# Nanobody mutations at a helical site on S-adenosylmethionine decarboxylase

The target is the S-adenosylmethionine decarboxylase proenzyme from Pseudomonadota, the precursor of an enzyme in polyamine synthesis.

Target sequence: MTHSPGTHALLDLYDCDAALLADAPALQALLQRAADAAGATTLAAHFHHFGDGMGVTGVLLLAESHISIHTWPEHRFAAIDIFLCGNGRPAAVRHLLCEGLRAGRHEWRELPRGAGLGAVDNSNPPPLQGEARSGGGLGRG

The binder is a nanobody (VHH), with this starting sequence: QLQLVESGGGLVQAGGSMRLSCAASRNIKDFTLGWHRQAPGKQRELVAKIFGDRPDYADSVKGRFTISRDNTKNTVYLQMNSLKVEDTAVYYCAAVEYLTDRTYWGQGTQVTVSS

Computed backbone of the complex, before any changes:
Amino acid sequence: MTHSPGTHALLDLYDCDAALLADAPALQALLQRAADAAGATTLAAHFHHFGDGMGVTGVLLLAESHISIHTWPEHRFAAIDIFLCGNGRPAAVRHLLCEGLRAGRHEWRELPRGAGLGAVDNSNPPPLQGEARSGGGLGRG
Amino acid sequence: QLQLVESGGGLVQAGGSMRLSCAASRNIKDFTLGWHRQAPGKQRELVAKIFGDRPDYADSVKGRFTISRDNTKNTVYLQMNSLKVEDTAVYYCAAVEYLTDRTYWGQGTQVTVSS
């Protein structure tokens, strides 16, 4: 059946573990695990650490998709962009990322990309709106 | 659907130990598992959770409680040592599924710590 060309999700993670936010190899492993859970094929990865006590900027290039992250260990904050094309399941990466970075709370927003293109009909769902949430994982009720 | 059933609660003297178990109705490998508690007149609070093999604890129980999981038995445990009267509560098992972000809860088991 028809679907939108893709979904862009914005994930802001607050009160994260500062040591994890400065650990480029750990961040890459976490994003790779998230991509695998979402069923995405990894094409390339680049993660750059900005020095002692500084954050990481990273991107995982996926087949027709991507996941990127910027971290601020000094603010215990991470900004993550998730673009999954087709029938990709952004929610499959949200919990893993929240738990993986020990986020105390998160904000999630979804934006459809390319609404009205391709094989979708006039009954396309409206653009999605994110909703701020407190606590990661098991604290949600 | 996932069902969780707690066991192991009861009455214990302050300073004592108790182990709670939570049996899941199916494989738990793709879940974050945890224990919450609710004392009379209070809100339910997170006690411990385990993501993969990485535990996290509430400050009030650090060093006294240990969460663990056995994926082959579909079971999560909470070992509670050096129990205090303020640990008295109904303890709930919880599981958050990675792929859906859905939370499942057990029915709860009473833990009563007497002085």

The site centres on a target helix carrying Ala92, Arg94, His95, Leu96, Glu99 and Gly100, followed by a loop carrying Arg102. All three of the nanobody's binding loops, CDR1, CDR2 and CDR3, touch this stretch. Residues are numbered sequentially along each chain, not by an antibody scheme. Nothing here is measured in an experiment: structures and binding effects alike are computational predictions.

## Design 1: glycine in place of Arg54

With glycine in place of Arg54 in CDR2, the nanobody underperforms the starting design by a wide margin in silico. The arginine hydrogen-bonds to the backbone of target Glu99 and Gly100 and lies against target Arg102, despite their shared positive charge. Glycine has no side chain to do this work, and the variant cannot be placed reliably on the target. Those contacts probably outweigh any repulsion, and Arg54 stays.

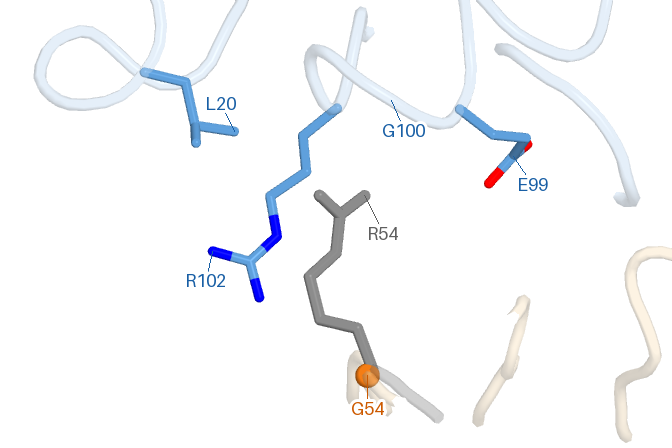
Glycine (orange) in place of Arg54 (gray), with the variant laid onto the earlier pose beside target Leu20, Glu99, Gly100 and Arg102 (blue). Each close-up shows one of several predicted models, with close polar atoms joined by dashes; the text counts only contacts that most of the models share.

## Design 2: phenylalanine in place of Tyr98

Phenylalanine in place of Tyr98 in CDR3 is expected to reduce affinity sharply, so the starting design stands. The tyrosine rests against target His95 and Leu96. Phenylalanine lacks only the hydroxyl, yet yields no dependable model of the complex. No hydrogen bond to the target is seen for that hydroxyl, so the contacts do not explain the loss.

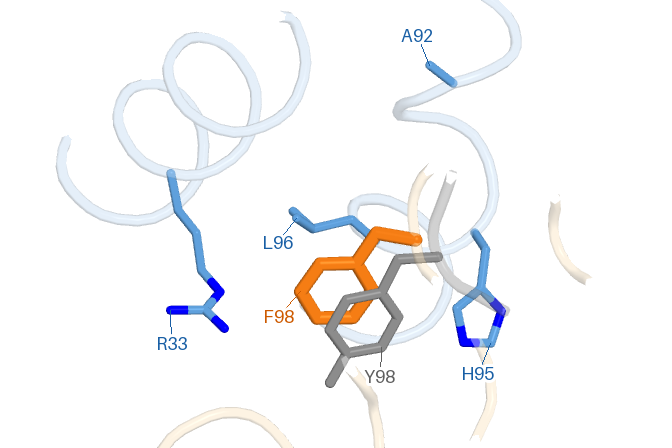
Phenylalanine in place of Tyr98, with target Arg33, Ala92, His95 and Leu96.

## Design 3: phenylalanine in place of Leu33

Phenylalanine in place of Leu33 in CDR1 underperforms the start in silico and is dropped. The leucine makes no consistent contact with the target, but replacing it leaves the binding position uncertain. The effect may be indirect, with a bulkier ring disturbing the loop next to binder Thr32, which hydrogen-bonds to target His95.

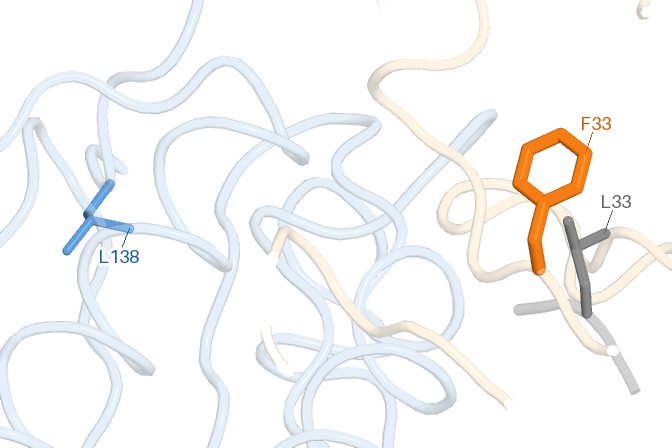
Phenylalanine in place of Leu33, with target Leu138.

## Design 4: tryptophan in place of Leu33

Tryptophan in place of the binder's Leu33 is expected to reduce affinity relative to the start. Again there is no steady contact to lose, and no well-defined complex emerges. Both aromatic replacements fall short, which suggests that leucine's smaller, more adaptable side chain better fits this part of the nanobody. Leu33 is retained.

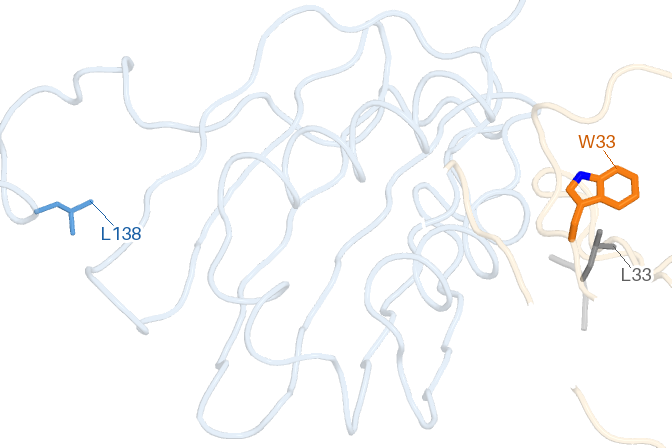
Tryptophan in place of Leu33, with target Leu138.

## Design 5: threonine in place of Asp56

Putting threonine in place of Asp56 in CDR2 greatly reduces expected affinity. The aspartate sits against target Arg102 and forms a salt bridge with it, whereas the threonine variant has no trustworthy placement. A neutral side chain cannot supply that charge pairing, which may also help binder Arg54 tolerate its positive neighbour. The start remains the best design so far.

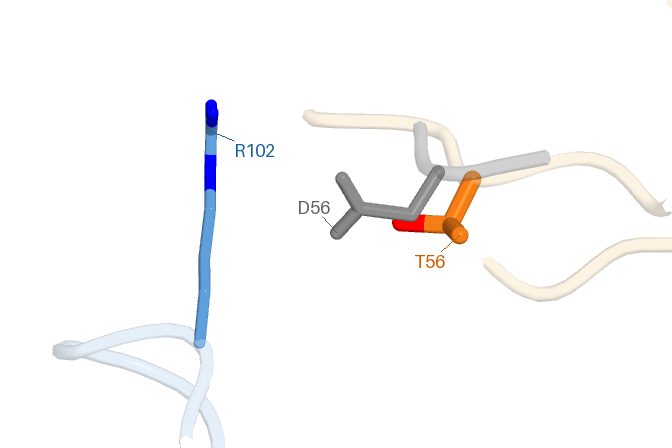
Threonine in place of Asp56, with target Arg102.

## Design 6: aspartate in place of Gly52

With aspartate in place of Gly52 in CDR2, the nanobody far outperforms the start in silico. Glycine makes no lasting contact here, while aspartate forms a salt bridge with target Arg33. The gain probably comes from adding a complementary charge where there was no side chain, giving the loop an anchor outside the central helix. This becomes the best design so far, and Asp52 is carried forward.

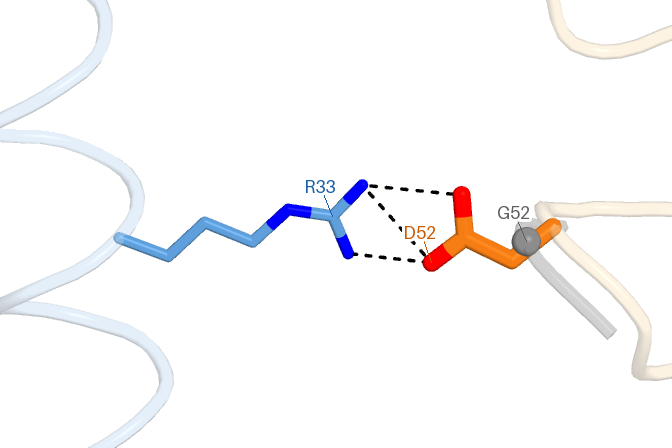
Aspartate in place of Gly52, with target Arg33.

## Design 7: threonine in place of Val96

Threonine in place of Val96 in CDR3 underperforms the Asp52 design in silico. Both side chains contact target His95, but with threonine the nanobody shifts and its Tyr98 loses contact with that histidine. Threonine has nearly valine's shape, with a hydroxyl replacing a methyl, so the added polarity may unsettle the packing. Val96 is kept.

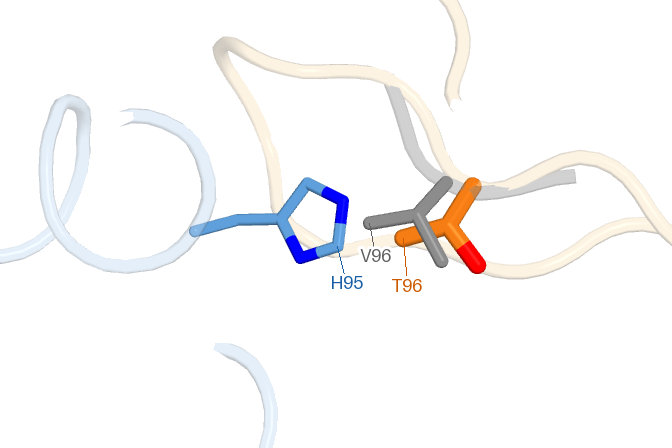
Threonine in place of Val96, with target His95.

## Design 8: proline in place of Leu99

Proline in place of Leu99 in CDR3 is expected to reduce affinity greatly and is set aside. The leucine, which lies against target Ala92 at the start, contacts target Ala37 in the best design so far. Proline only grazes these two alanines. Its ring also restricts the backbone and removes an amide hydrogen, which could distort the loop beside binder Tyr98.

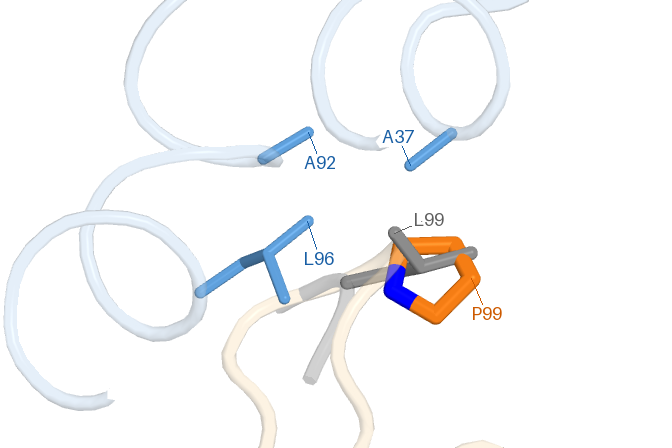
Proline in place of Leu99, with target Ala37, Ala92 and Leu96.

## Design 9: lysine in place of Phe51

The variant with lysine in place of Phe51 in CDR2 heavily underperforms the best design so far in silico. The phenyl ring covers target Leu96, Glu99 and Gly100, while lysine gives no reliable binding arrangement. Although lysine could in principle pair with the glutamate, a flexible, charged chain seems a poor substitute for a flat, nonpolar surface. Phe51 stays.

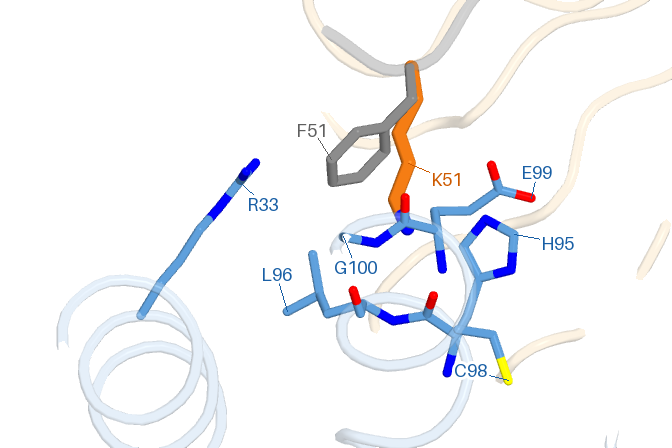
Lysine in place of Phe51, with the variant laid onto the earlier pose beside target Arg33, His95, Leu96, Cys98, Glu99 and Gly100.

## Design 10: tyrosine in place of Phe51

Tyrosine in place of the binder's Phe51 brings a large drop in expected affinity and is not adopted. It preserves the ring that meets target Leu96, Glu99 and Gly100, yet the modelled complex becomes uncertain. Taken with lysine, this suggests that the patch does not readily accept a polar group at the side chain's tip, for lack of room or because burying one is costly.

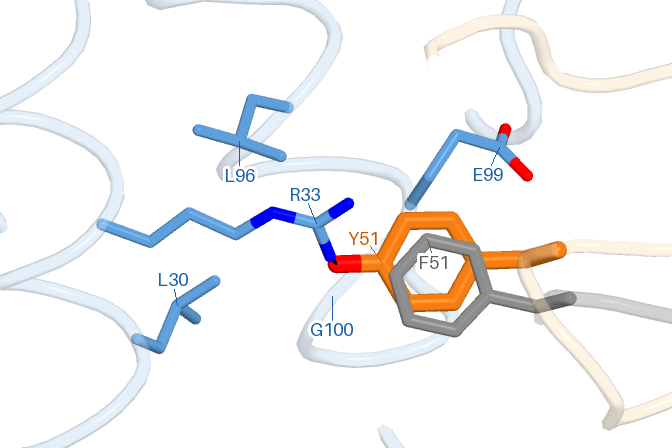
Tyrosine in place of Phe51, with target Leu30, Arg33, Leu96, Glu99 and Gly100.

## Design 11: histidine in place of Thr32

With histidine in place of Thr32 in CDR1, the design strongly underperforms the best so far in silico. Threonine hydrogen-bonds to target His95, while the histidine variant cannot be positioned with confidence. Histidine can form hydrogen bonds too, but its larger ring probably cannot reproduce the geometry of a short side chain. Thr32 remains.

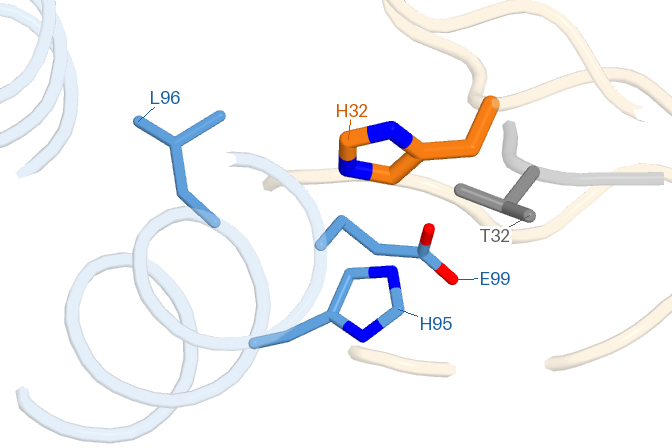
Histidine in place of Thr32, with target His95, Leu96 and Glu99.

## Design 12: proline in place of Tyr98

Proline in place of the binder's Tyr98 is expected to reduce affinity steeply. It removes the aromatic ring lying on target His95 and Leu96, and no convincing complex results. Lost packing and a constrained backbone may both contribute, although the phenylalanine result suggests that a ring alone is not enough. The Asp52 design is still the best so far.

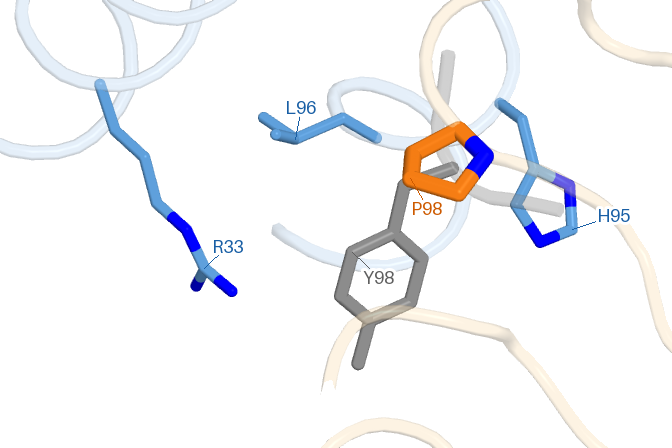
Proline in place of Tyr98, with target Arg33, His95 and Leu96.

## Design 13: glutamate in place of binder Arg102

Glutamate in place of the nanobody's own Arg102, in CDR3, outperforms the best design so far in silico. Neither side chain touches the target consistently, so direct contacts do not account for the gain. One possibility is that a more negative loop suits a site bordered by arginines. Glu102 is carried forward with Asp52.

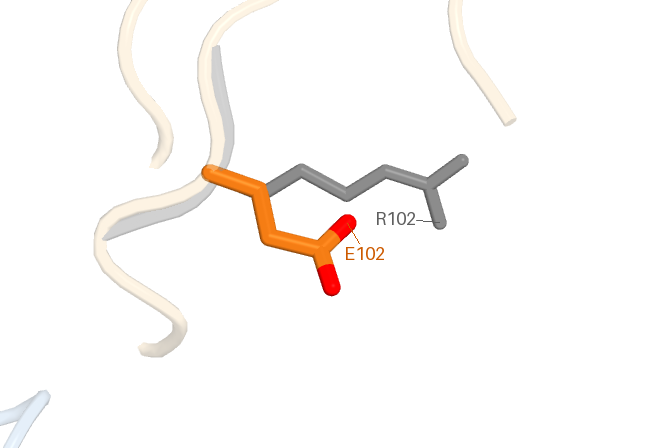
Glutamate in place of binder Arg102, with the old binder laid onto the new pose and no target residue close enough to draw.

## Design 14: alanine in place of Leu99

Alanine in place of the binder's Leu99 is expected to enhance affinity over the best design so far. Leucine presses against target Ala37, whereas alanine only brushes target Ala37, Arg89 and Ala92. Lighter contact does not itself explain the gain, but it suggests that bulk is unnecessary here. Since proline also makes little contact, its poor showing more likely reflects the backbone constraint. Ala99 joins Asp52 and Glu102.

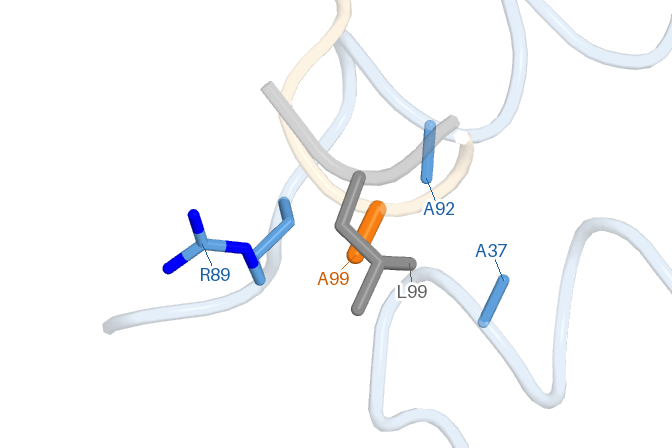
Alanine in place of Leu99, with target Ala37, Arg89 and Ala92.

## Design 15: glycine in place of Arg54, alongside Asp52, Ala99 and Glu102

Glycine in place of the binder's Arg54, now made in the Ala99 design, greatly underperforms that design in silico and is rejected. The arginine hydrogen-bonds to the backbone of target Glu99 and leans on target Arg102; glycine holds no steady contact. Over in CDR3, binder Asp101 also loses its packing against target Ala91, suggesting that Arg54 helps seat the nanobody as a whole.

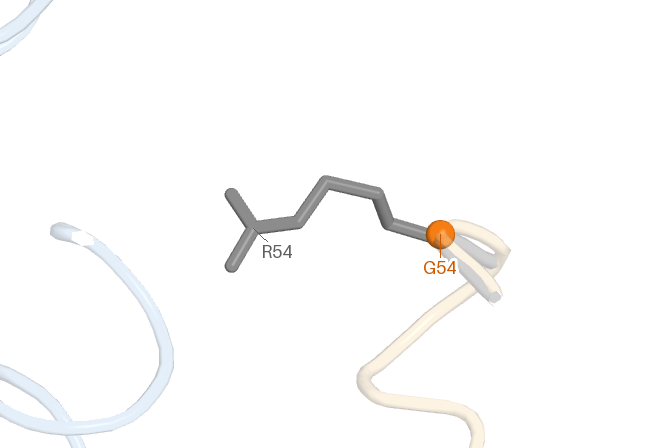
Glycine in place of Arg54, with the old binder laid onto the new pose and no target residue close enough to draw.

## The best design overall

Design 14 ranks highest, combining aspartate in place of Gly52, alanine in place of Leu99 and glutamate in place of binder Arg102. It far outperforms the start in silico, and its interface is predicted with confidence.

Its sequence: QLQLVESGGGLVQAGGSMRLSCAASRNIKDFTLGWHRQAPGKQRELVAKIFDDRPDYADSVKGRFTISRDNTKNTVYLQMNSLKVEDTAVYYCAAVEYATDETYWGQGTQVTVSS

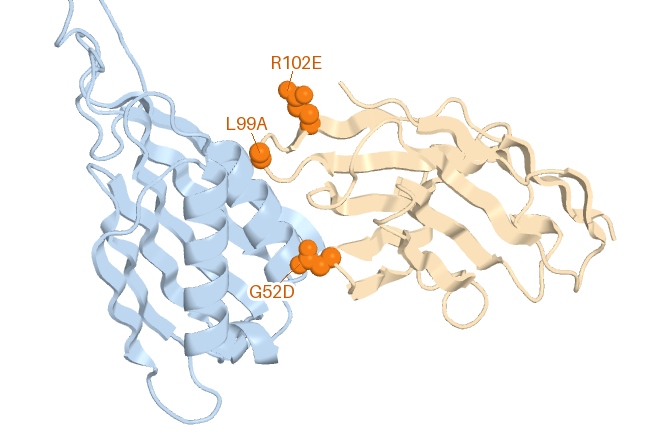
The whole final complex, with the target pale blue, the binder pale orange, and binder Asp52, Ala99 and Glu102 as orange spheres.

## What this target wants from a binder

The predictions favor close packing on the helix, surrounded by complementary charges. At the centre, binder Phe51 lays a nonpolar ring over target Leu96, Glu99 and Gly100. Target His95 is met by the binder's nonpolar Val96 and aromatic Tyr98, and by hydrogen bonds from its Thr32 and Asp101.

Around this centre, binder Asp52, Asp56 and Asp101 pair with target Arg33, Arg102 and Arg94, respectively. Binder Lys49 pairs with target Glu99, whose backbone takes a hydrogen bond from binder Arg54. Lys49 and Asp101 are never varied, so their importance is inferred from contacts alone. Where contact is light or absent, the predictions prefer a small alanine at binder position 99 and an acidic glutamate at 102.

On the binder, they disfavor removing the Arg54 side chain or the Asp56 charge, placing proline at 98 or 99, and introducing bulky rings at 32 or 33. Even a single hydroxyl deserves caution: gaining one at 51 or 96, or losing one at 98, lowers predicted affinity.